Substitutions in a minibinder against an archaeal GTP-dependent dephospho-CoA kinase

Target sequence: MKDDLERLLTLKKLTDELRALLGKPMGELVESNAALQRAKARKGMLVSVGDACSQMFIEKGVKPDVIVYDFKIKRQDAPEATRTVLESVEGKRIVVQNEAGTISPRLESAVKLALRGKARKIFVEGEEDLAALAAMMHADDGVLLCYGQPDEGLVLIESNEKMRNKARTIYGKMIDI

Starting binder, the first parent: QEKIREYAEEFLENGKSLSELMEEVRGVLKLYKKALDDDDDDDEDLQFAKRVYRVLKEIEEEMRRRQ

In silico complex, binder last:
Amino acid sequence: MKDDLERLLTLKKLTDELRALLGKPMGELVESNAALQRAKARKGMLVSVGDACSQMFIEKGVKPDVIVYDFKIKRQDAPEATRTVLESVEGKRIVVQNEAGTISPRLESAVKLALRGKARKIFVEGEEDLAALAAMMHADDGVLLCYGQPDEGLVLIESNEKMRNKARTIYGKMIDI
Amino acid sequence: QEKIREYAEEFLENGKSLSELMEEVRGVLKLYKKALDDDDDDDEDLQFAKRVYRVLKEIEEEMRRRQ
């Protein structure tokens, strides 16, 4: 009750300390081929967070169940080819605003809806970089999460209670704004 | 219900403005309305957001009557 109310009523923002912590992968760092193999062999939902990561899956014939994107790569406008690929994904789209370094109630709600199969696309006006953390907190066992770690590769997270608790711990250290 | 109101009042006491809380909840409600079909009226998260919004409106009306 109180936790649900807090998530509905407040924006959460990263501290500088947490931002440094999240500079390390929250899960298994892999190369593209390994991510593709894991995604093809998955038994649960695939959630892809990030424009480049999502584009890679789609172009290689993998169909994520959820893509989260903001038409930016490394904080610059994504190439037109990337936009075209991401726009080609069919399915219900949710549009949300989310300030950089935050998890807004709207972003968290959109992620929860998508994880329940109520949307396939989450377009973020602003920055989507913390959508992976929101997904970690709420994903059922067996959901495969993938996001890009700039200049290092891709991070895979197979959801379980340990990973949800890891995400909740990070979330609990964020500040209310 | 009474628990929702108690917690909402706690957030107001911690410096959040009522209008900011209501706008945030309104945004979530619009998101739910667009994402959910009419068949999903019983969605638990949607109903919770609606109850929270109603409580915030009641607080707003009470504040106006006391001014």

All structures and binding outcomes below were predicted by computer, and none was measured in the laboratory.

In step 1, L21F+F48L+V52M likely made the binder looser than the parent. Binder F21 kept the leucine's contact with target L9. In the third helix, F48 had covered target M1, D4, L5 and L8, whereas L48 reached only D4 and L5, and M52 exchanged target L8 for L9. Binder V25 also lost L8, so poorer burial of this leucine may have contributed. The parent was kept.

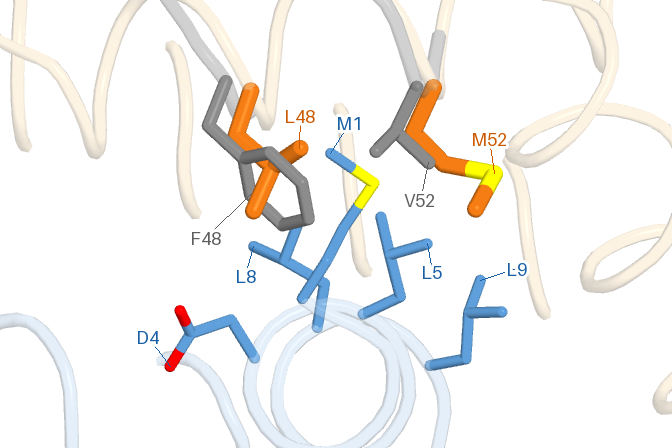
F48L and V52M near target L5, L8 and L9, with old side chains in gray, new ones in orange and target residues in blue. Only one of the repeated predictions is pictured each time, with dashes for its possible hydrogen bonds; the text follows the consensus of the predictions, so the two can differ.

With E24T+A35F in step 2, predicted binding was better. Binder T24 lay against target P105, as the glutamate had. At the end of the second helix, A35 had touched target I94 and made a backbone hydrogen bond to K92. F35 gave up that bond but packed against R93, I94 and L113, suggesting that this hydrophobic patch had room for a ring. Both substitutions were carried forward.

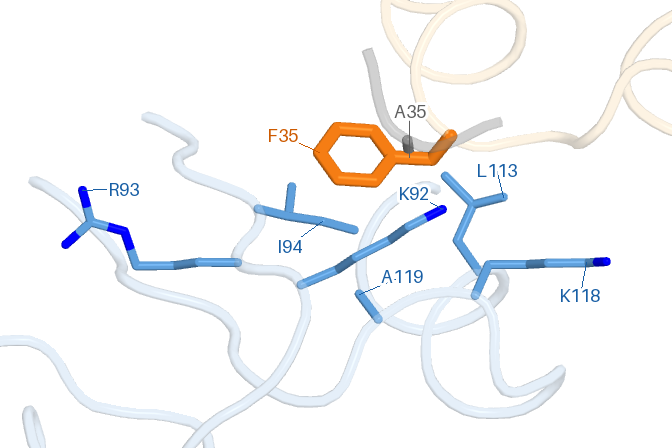
A35F with target K92, R93, I94 and L113.

All told, the K3S+E23D+F48L variant of step 3 was predicted to bind about as well as the parent, which was retained. Binder positions 3 and 23 only grazed the target before and after. L48 again lost target M1 and L8, and binder E10 lost its salt bridge to target K2, while binder I4 gained contact with L5. F48L could evidently be tolerated, so it need not explain step 1.

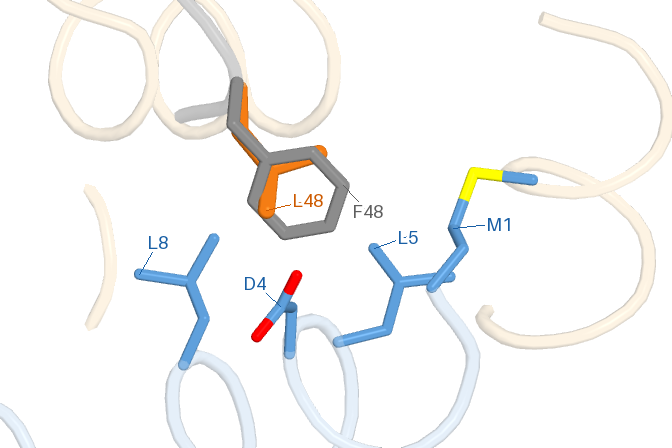
F48L with target M1, D4, L5 and L8.

Step 4 assessed Y7M+E10D+L36W, whose modelled binding was weaker than the parent's. In the first helix, M7 kept target K2 and L5 but lost the tyrosine's contact with M1, and the shorter D10 no longer paired with K2. In the loop after the second helix, W36 lost the leucine's hold on target L113 and K118, perhaps being too bulky. The variant was discarded.

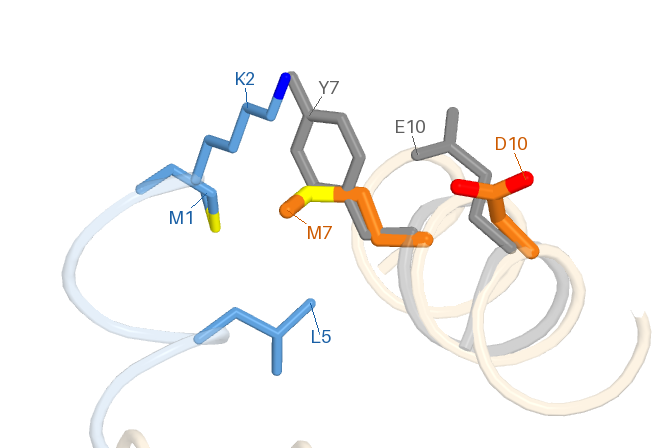
Y7M and E10D with target M1, K2 and L5.

Upon A8G+E23Y+Y32D in step 5, the complex was predicted to form far less readily, and no reliable binding arrangement emerged. Binder A8 and E23 had been marginal contacts, but Y32 had packed against target S109 and L113. Aspartate there would put a charge beside a leucine, and glycine could also have destabilized the first helix. The parent stood.

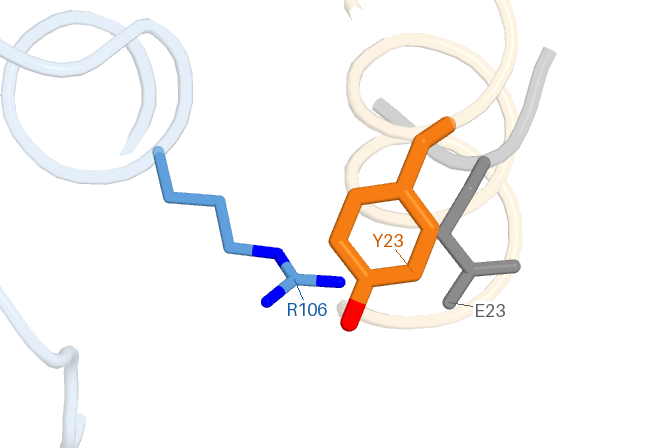
E23Y near target R106, with the variant laid onto the parent's pose.

In step 6, L21R+I59V likely made a far looser binder, which could not be placed confidently and was dropped. Binder I59 had no lasting target contact, whereas L21 had rested on target L9. A charged arginine at this nonpolar contact was the more plausible cause, although it was not tested alone.

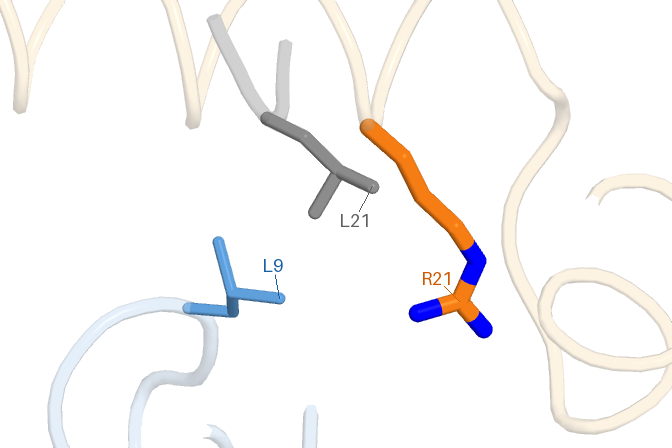
L21R near target L9, superposed on the parent's pose.

With L36V+D45E+F48L in step 7, expected binding was poorer. Binder E45 preserved the aspartate's salt bridges to target K112 and R116. The smaller V36, however, only brushed L113 and R116 and no longer packed on K118, and L48 retained only L5. Since F48L had been tolerated in step 3, thinner packing at position 36 was a reasonable suspect. The parent was unchanged.

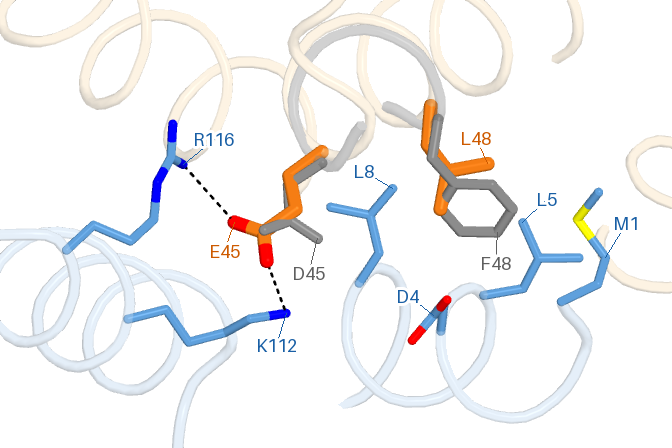
F48L and D45E with target M1, D4, L5, L8, K112 and R116.

The E10Q+Y32F+F48I variant of step 8 was predicted to bind much more weakly, gave no dependable complex and was set aside. It removed the binder charge facing target K2, the hydroxyl of the ring lying on S109 and L113, and the aromatic cover over L5 and L8. These effects could not be separated.

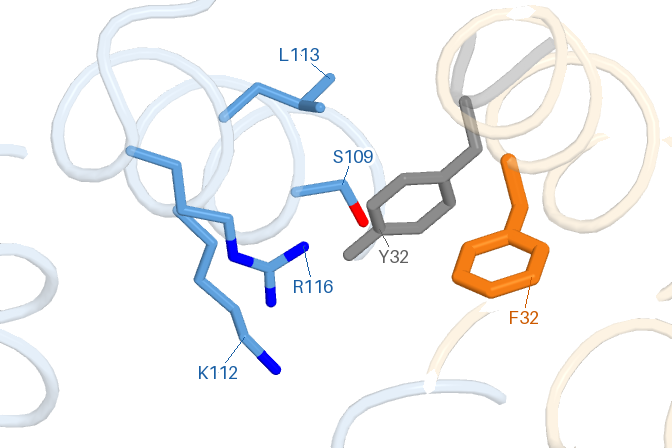
Y32F near target S109 and L113, overlaid on the parent's pose.

Step 9 examined G27M+L36F+L56V, whose computed binding was far weaker than the parent's. Binder M27 packed on target R106, which glycine had hardly touched, and F36 kept L113 and K118. V56 lost a faint contact with L9, while binder V25 and A49 both lost target L8. Shortening residue 56 may have disturbed helix packing, but the contacts did not readily explain so large a decline. The variant was not kept.

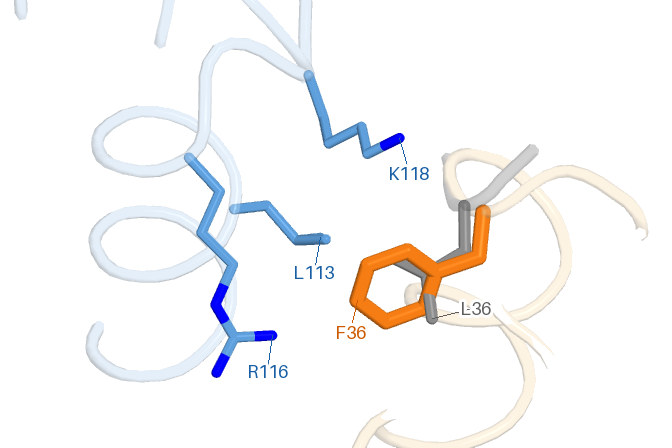
L36F with target L113, R116 and K118.

Upon E10T+D43S+L56K in step 10, the complex was expected to form far less readily, and its geometry was uncertain. The substitutions removed the binder carboxylates paired with target K2 and R116 and put a charge in place of a leucine near target L9. Either lost charge pairing or disrupted packing could have been responsible. The parent remained.

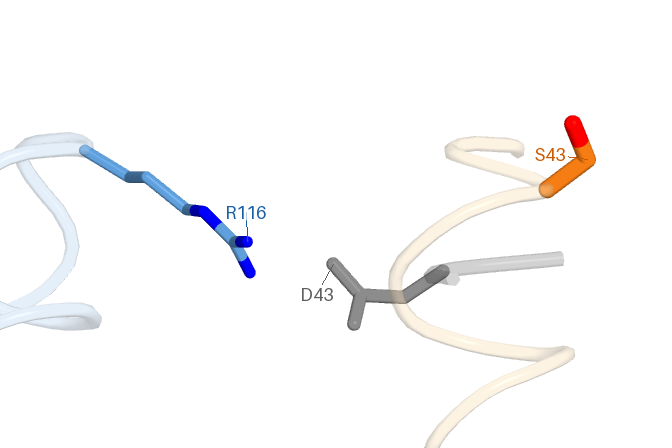
D43S with target R116.

In step 11, V52T+K57Q+E60Y likely made the binder neither tighter nor looser, and was not adopted. Binder T52, similar in shape to valine, still packed on target L5 and L8 despite its hydroxyl. Positions 57 and 60 made no persistent target contact in either design.

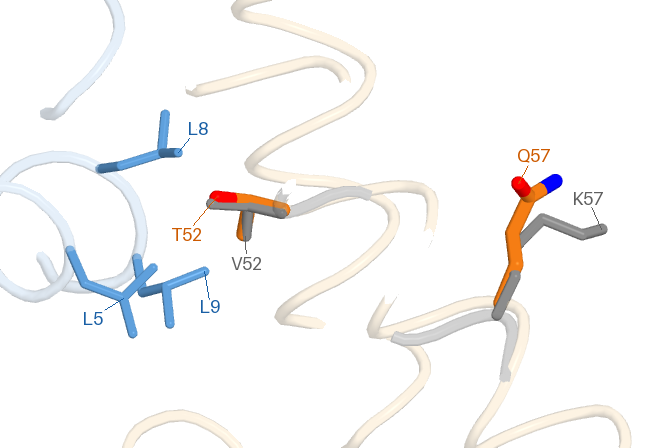
V52T and K57Q, shown with target L5, L8 and L9.

With K16F+D43N in step 12, predicted binding was far poorer, and no credible pose was found. In the binder's loops, K16 had hydrogen-bonded to the backbone of target I177, and D43 had formed a salt bridge with R116. Phenylalanine could not donate that bond, and asparagine lacked the charge. The parent was retained.

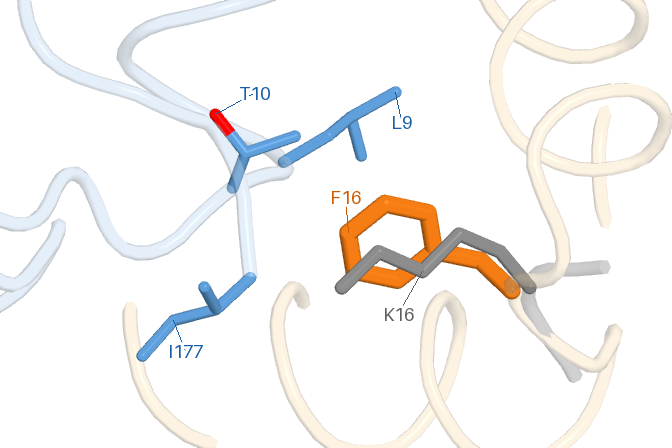
K16F near target L9, T10 and I177, laid onto the parent's pose.

The F11Y+L31F+Y32H variant of step 13 was predicted to bind much more weakly and was discarded. Binder Y11 kept target L9 and T10 but lost L5 and E6, F31 exchanged R106 for I94, and H32 kept L113 but lost S109. More polar rings at 11 and 32 may have suited these largely hydrophobic contacts poorly.

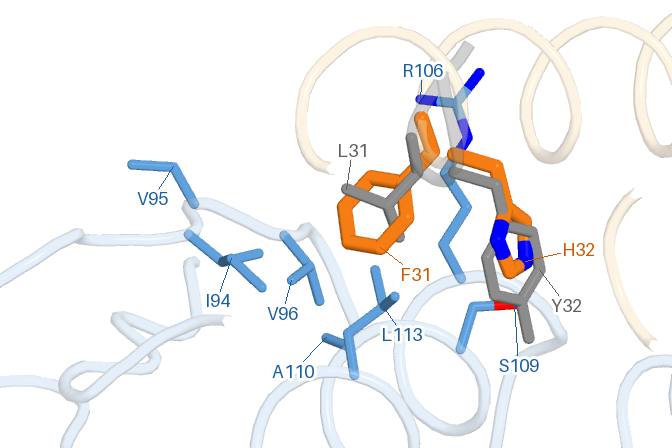
L31F and Y32H with target I94, R106, S109, A110 and L113.

Step 14 assessed I4L+D40E+V52T, whose modelled binding was stronger than the parent's. Binder L4 packed on target M1 and L5, which isoleucine had only skimmed, although binder Y7 lost L5. E40 maintained the salt bridge to K118, and T52 kept L5 and L8. As V52T had appeared in a neutral variant, the fit of L4 was a plausible source of the gain. All three were carried forward.

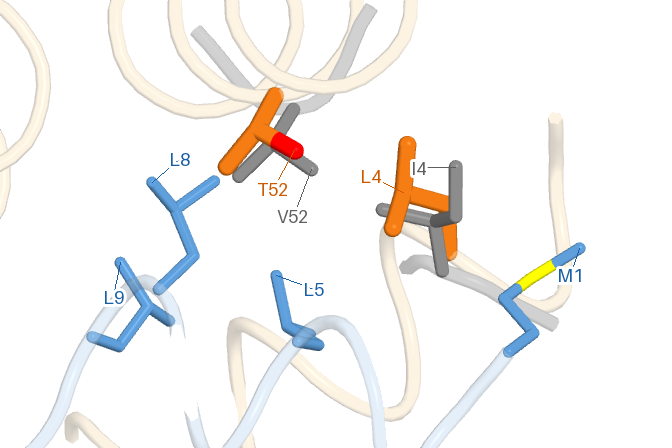
V52T and I4L with target M1, L5, L8 and L9.

Upon A8V+K16F+L29I in step 15, the complex was predicted to form more readily. Binder V8 turned alanine's glancing contact with target L5 into packing, and F16 replaced the hydrogen bond with packing against T10, D176 and I177. Position 29 stayed out of steady contact. Added nonpolar burial probably helped, and the result pointed to D43N as the likelier liability in step 12, although the parents differed. This variant became the parent.

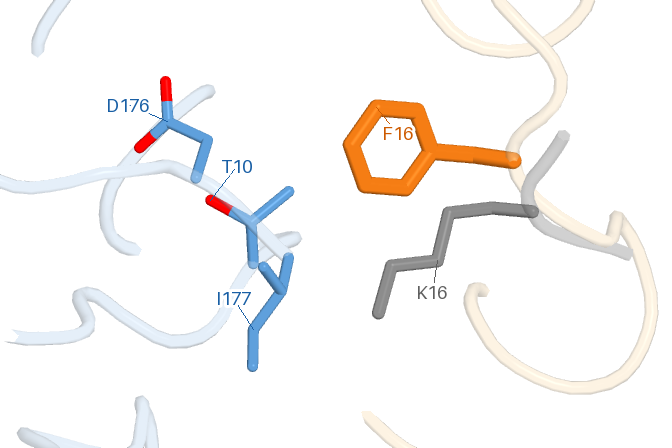
K16F with target T10, D176 and I177.

In step 16, E10D+V28R+F48Q likely made a far looser binder, with no trustworthy placement, and was rejected. Binder V28 had packed on target L8 and P105, and F48 had covered L5 and L8. Arginine and glutamine would bring charged and polar groups onto this hydrophobic surface, while D10 shortened the partner of target K2.

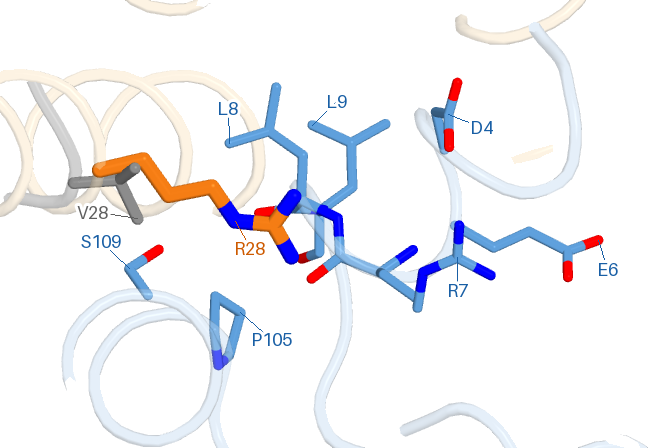
V28R near target L8 and P105, superposed on the parent's pose.

The best design came from step 15 and carried I4L+A8V+K16F+E24T+L29I+A35F+D40E+V52T. It was predicted to bind far better than the starting binder, with a confidently modelled interface.

Final sequence: QEKLREYVEEFLENGFSLSELMETVRGVIKLYKKFLDDDEDDDEDLQFAKRTYRVLKEIEEEMRRRQ

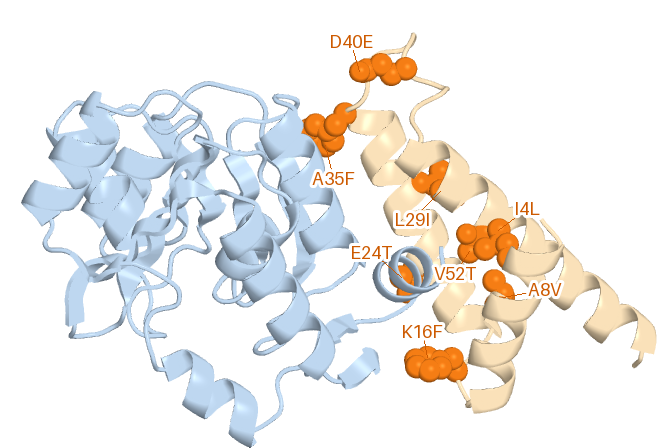
The final complex, with the target in pale blue, the binder in pale orange and side chains that differ from the start as orange spheres.

Overall, the predictions favored nonpolar cover of target L5, L8 and L9, supplied by binder L4, V8, F11, L21, V25, V28 and F48, with threonine tolerated at 52. They also favored binder L31, Y32, F35 and L36 around target L113, with F35 reaching I94, and a ring at binder position 16 beside target I177. Acidic binder residues at 10, 37, 40, 43 and 45 complemented target K2, K112, R116 and K118. The changes to avoid were charges at binder positions 21 and 28, loss of the acid at 43, and replacement of E10, Y32, L36 or L56. Each appeared only in variants predicted to bind worse, though always alongside other substitutions, so its individual cost remained an inference.